The target is a bacterial SDR family oxidoreductase: MERRHPFKELDALTPEIWDRILETNLRGPFLLARGFASELRRHKAGRIVNIASIAGVAPGGSSIAYAVSKAALIHLTHCLAVTLSPEVTVNCVAPGLVEGTRMAERVPEAMRQMARAQSVLGQTGSVDDIAQLVVAYCRMDSVTGQTIVVDGGNPMAMH

The starting minibinder, with 71 residues: MSRKLKFFVSNAKNAEELVELGVITPEQAESLKSNGGGEILRVIVMRKDVSSDEIDDAVKEAIEESDDPFI

The modelled site spans the target's helical face around T24, L32 and F36, a strand around I51, the helix from V127 to R139 and a loop around R102. Nothing is measured in a lab: the structures are predictions, and each effect is judged by their computed interface score.

Mutations are always in the binder. Each variant is compared with the parent sequence, the best so far, and is carried forward only if it scores better.

What do V23→F, I44→V and I55→F do together?

Predicted binding is reduced. Strand residue V44 gains a backbone hydrogen bond to target V49, but loop residue F23 loses target L32 and helix residue F55 loses target V134. The larger rings may fit these surfaces poorly.

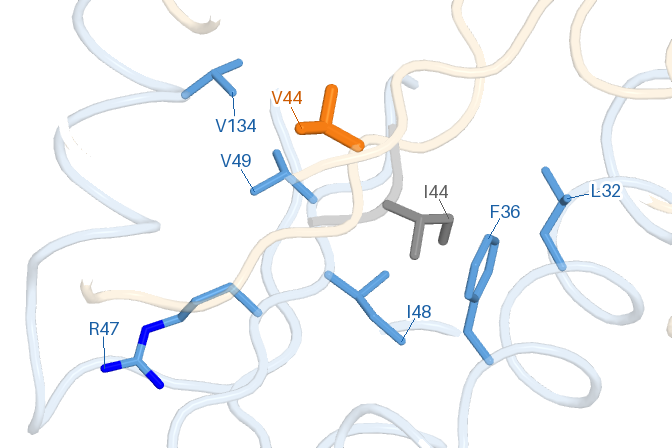
I44→V near target R47, I48, V49 and V134, with the old side chain gray, the new one orange and target residues blue. Here and below, any dashes link polar atoms that lie close in one sampled model; the description keeps to bonds found in a majority of the models.

How do R42→Q and S52→D fare?

The modelled interaction gets much stronger, and this variant becomes the parent sequence. Strand residue 42 trades a hydrogen bond to target T24's backbone for bonds to target N50 and the P29 backbone. In the third helix, D52 turns a hydrogen bond with target R139 into a salt bridge. Binder L41 also pairs backbones with target I51. A shorter, neutral amide and a complementary charge could both help.

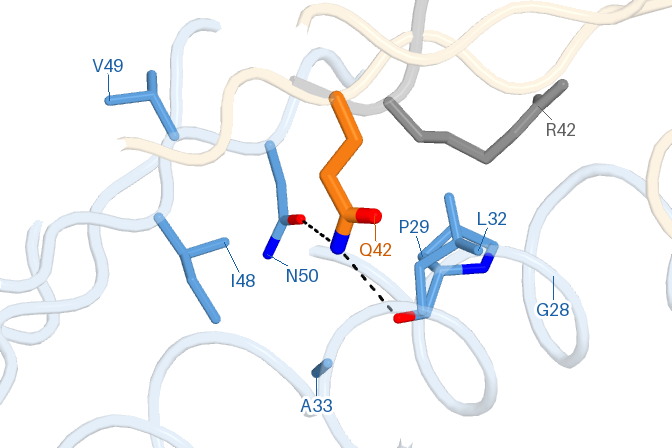
R42→Q among target P29, I48 and N50.

What follows from L41→Y and I55→Y?

The pair is computed to be very unfavorable. Y41 gives up leucine's packing and backbone pairing with target I51, while Y55 exchanges target C138 for R139. Tyrosine may be too bulky to let the strands meet.

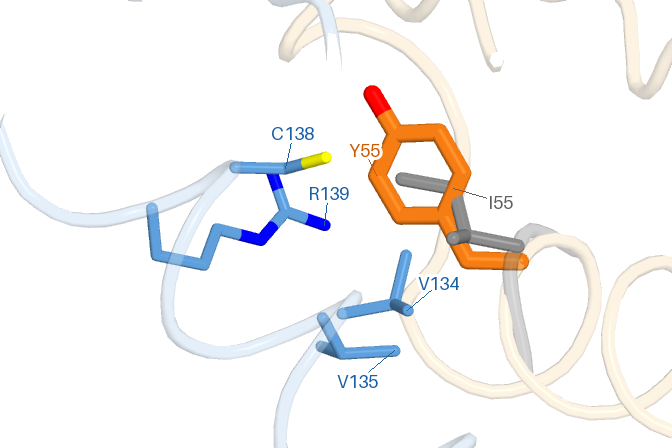
I55→Y beside target V135, C138 and R139.

What about L18→A, L32→F and E64→D?

Predicted binding is essentially unchanged. In the first helix, A18 loses most of leucine's contact with target L32 and F36; in the second, F32 still rests on target L32. In the third, D64 drops the backbone bond to target R102 and packing on V127. These contacts may be dispensable, or the effects may cancel.

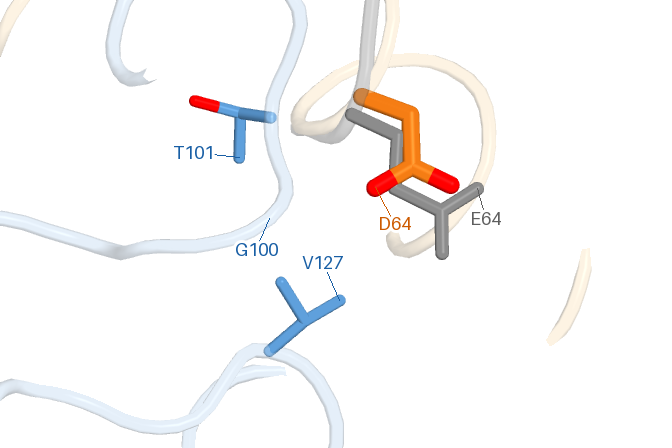
E64→D near target G100, T101 and V127.

Where do G36→E, D56→L and E64→R lead?

This variant comes out ahead in the prediction and is the new parent sequence. Where loop glycine offered almost nothing, E36 lies against target R3, H5, I17 and I21 and forms a salt bridge with R20. Helix residue L56 packs on target A131, Q132 and V135, a largely nonpolar patch that aspartate only grazed. R64 keeps glutamate's contacts, so the other two mutations are likelier contributors.

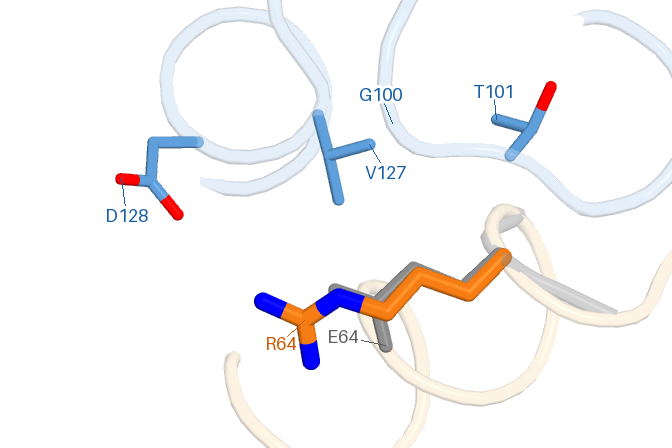
E64→R near target T101, V127 and D128.

What happens with I44→A, V59→F and R64→W?

The prediction is about level. A44 keeps target F36 but loses L40 and I48, while helix residue F59 adds target I51 and I130. W64 shifts from target V127 to T101 and R102, retaining its backbone bond. Added hydrophobic contact may offset what is lost.

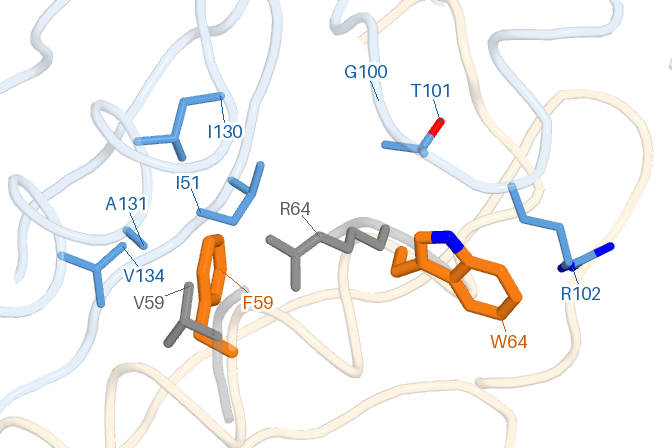
R64→W and V59→F with target I51, T101, R102, I130 and V134.

How does the interface take S2→L, L41→F and V43→F?

The variant is inferior by the score. Near the N-terminus, L2 gains packing on target F36 and E39 as binder M1 loses it. F43 adds contact with target I51, but F41 loses its backbone bond there. As with tyrosine, a ring at 41 seems to disturb strand pairing.

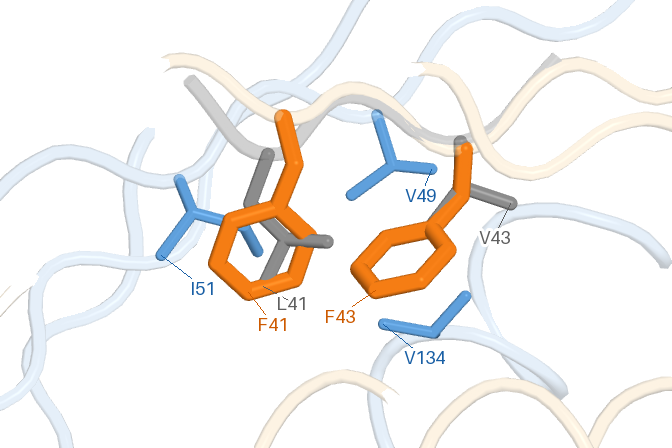
V43→F and L41→F against target V49, I51 and V134.

What comes of K33→H, I40→N and R64→W?

The modelled interaction gets weaker. Loop residue H33 adds a backbone bond to target R20, and W64 behaves as before. N40 keeps target P29 but loses G28 and L32, so a polar residue on this nonpolar patch is a plausible cause.

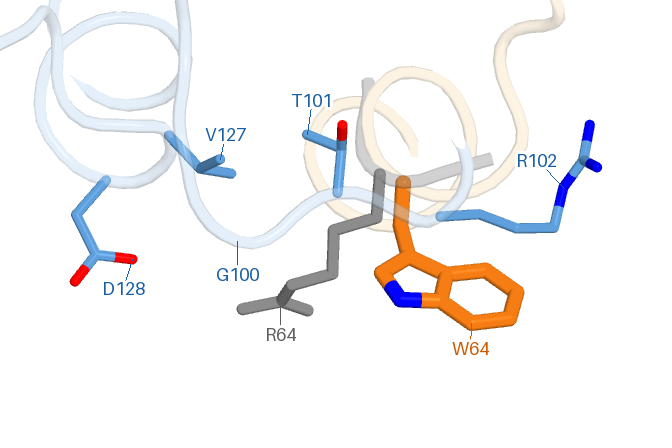
R64→W near target T101, R102 and V127.

What is the effect of Q28→R and P69→K?

Predicted binding is sharply reduced. Helix residue R28 leaves target L31 for a salt bridge with E23, which also brings it near the positive R27. Loop residue K69 packs on target M103, which proline scarcely reached. Repulsion and lost packing may outweigh these gains.

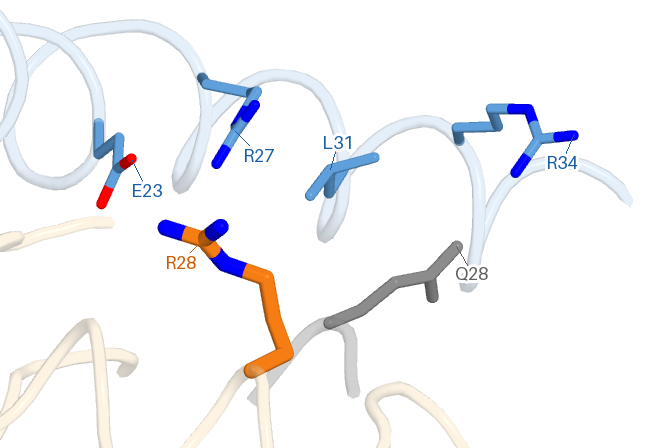
Q28→R among target E23, R27 and L31.

How do F8→L, E36→G and D52→S compare with the parent sequence?

They come out far behind in the prediction. Strand residue L8 still meets target F36, but the two reversions remove the salt bridges to target R20 and R139, along with glutamate's packing. This suggests the acidic side chains matter, though neither is tested alone.

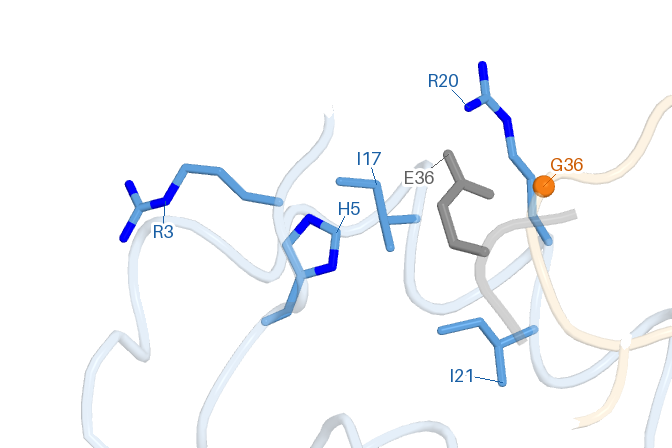
E36→G near target R3, H5, I17, R20 and I21.

What do E30→F, G37→T and L41→A bring?

They are computed to be strongly unfavorable. Helix residue F30 finds no lasting partner, and loop residue T37 swaps glycine's backbone bond to target N25 for packing on I21. A41 keeps its backbone bond to target I51 but loses the packing, so alanine may be too small.

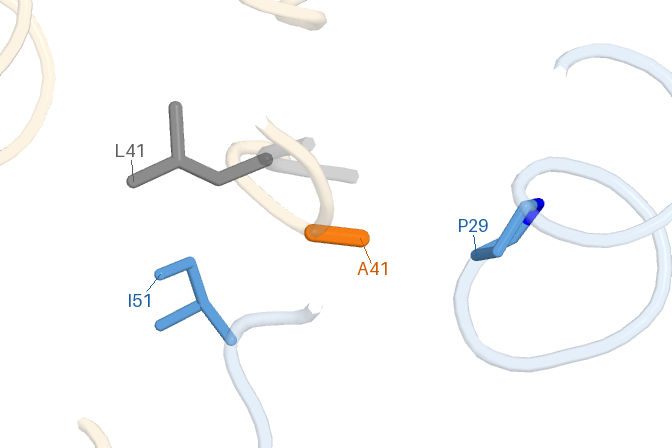
L41→A beside target P29 and I51.

And E36→G with V50→E?

The modelled interaction gets much weaker. G36 again gives up the packing and the salt bridge to target R20. Loop residue E50 loses valine's backbone bond to target R139 and forms no salt bridge, so a nearby opposite charge is apparently not enough.

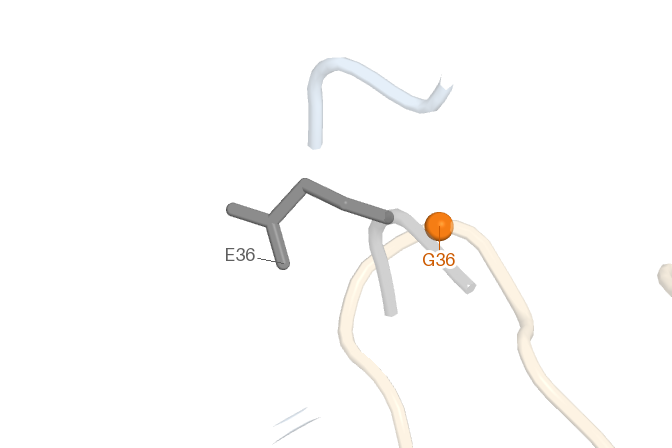
E36→G, with the old binder laid onto the new pose and no target residue close enough to draw.

What results from Q28→T, K48→R and E65→S?

This variant is far inferior by the score. T28 loses target L31, while S65 preserves the backbone bond to target R102. Loop residue R48 trades its backbone bond to target R139 for a salt bridge with D141, close to the target's positive R47. That exchange may be a poor one.

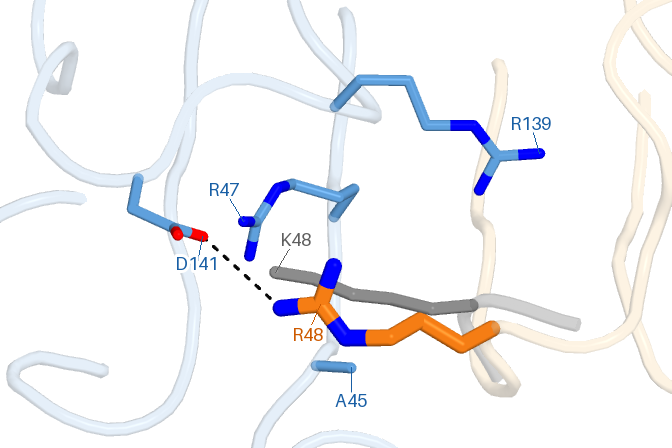
K48→R among target A45, R47, R139 and D141.

How do E36→L, S51→D and F70→Y turn out?

Predicted binding is reduced. L36 still packs on target I17 and I21 but cannot form the R20 salt bridge. Loop residue D51, like serine, hardly reaches target R139. In the tail, Y70 moves from target I51, P95 and V98 to G61 and L97, losing its backbone bonds; its hydroxyl may not suit the original nonpolar spot.

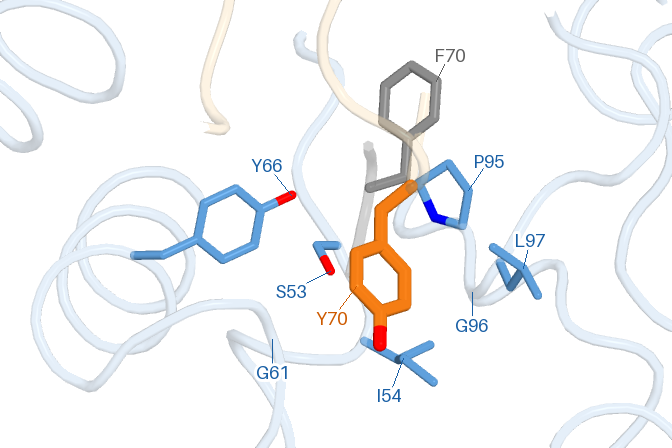
F70→Y near target G61, Y66, P95 and L97.

What changes with L32→Q and G38→L?

The variant falls well behind in the prediction. Q32 loses the packing on target G28 and L32, whereas loop residue L38 gains target R20 and T24. Since a variant with phenylalanine at 32 holds level, that position may need a hydrophobic side chain, though replacing glycine could also strain the loop.

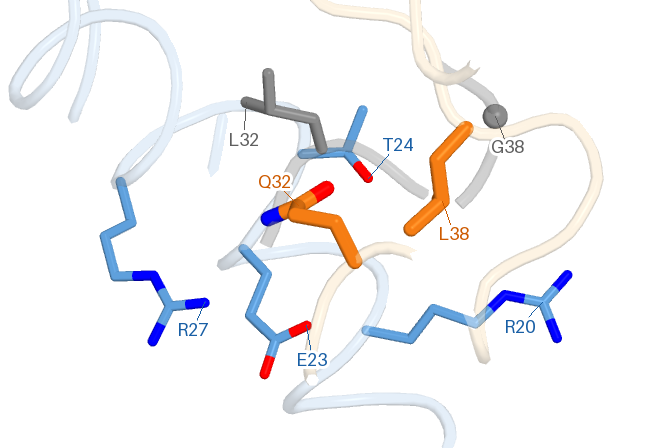
L32→Q and G38→L near target R20, E23, T24 and R27, with the old binder laid onto the new pose.

What do E30→Y, N35→L and I63→Q do?

Predicted binding is greatly reduced. Y30 makes no stable contact, and helix residue Q63 keeps its packing while adding a bond to target V127's backbone. Loop residue L35 loses asparagine's hydrogen bonds to target R20 and T24, and binder E36 loses its salt bridge, suggesting that asparagine helps position this loop.

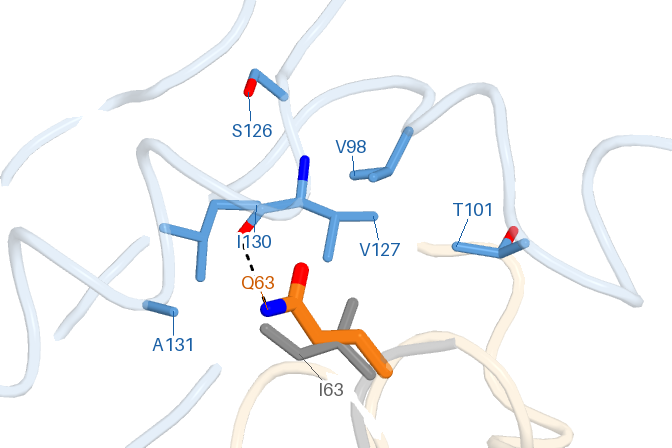
I63→Q beside target V127, I130 and A131.

The best design carries G36→E, R42→Q, S52→D, D56→L and E64→R. It is far superior to the start by the score, with a confidently predicted interface: MSRKLKFFVSNAKNAEELVELGVITPEQAESLKSNEGGEILQVIVMRKDVSDDEILDAVKEAIRESDDPFI

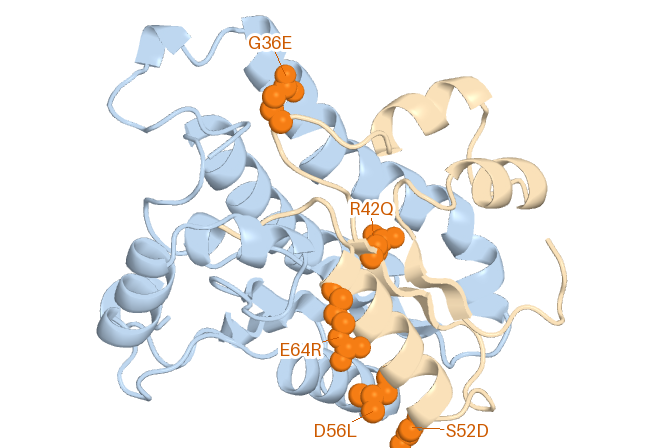
The final complex, with the target pale blue, the binder pale orange and side chains that differ from the start as orange spheres.

What does this target want from a binder?

Because the mutations come in groups, single-position preferences are inferences. The predictions favor a binder strand, residues 41 to 45, paired with target R47, V49 and I51, with leucine at 41 and a neutral hydrogen-bonding glutamine at 42. They favor acids at 36 and 52, facing target R20 and R139, and asparagine at 35 to hold the loop against target T24. Hydrophobic side chains suit 32 and 40 near target L32, 55, 56 and 59 along the target's V127 to R139 helix, and 70 near target P95 and V98. Position 64 appears tolerant.

The predictions disfavor rings at 41 or 55, alanine at 41, polar residues at 32 or 40, loss of the acid at 36, and new salt bridges that bring like charges together.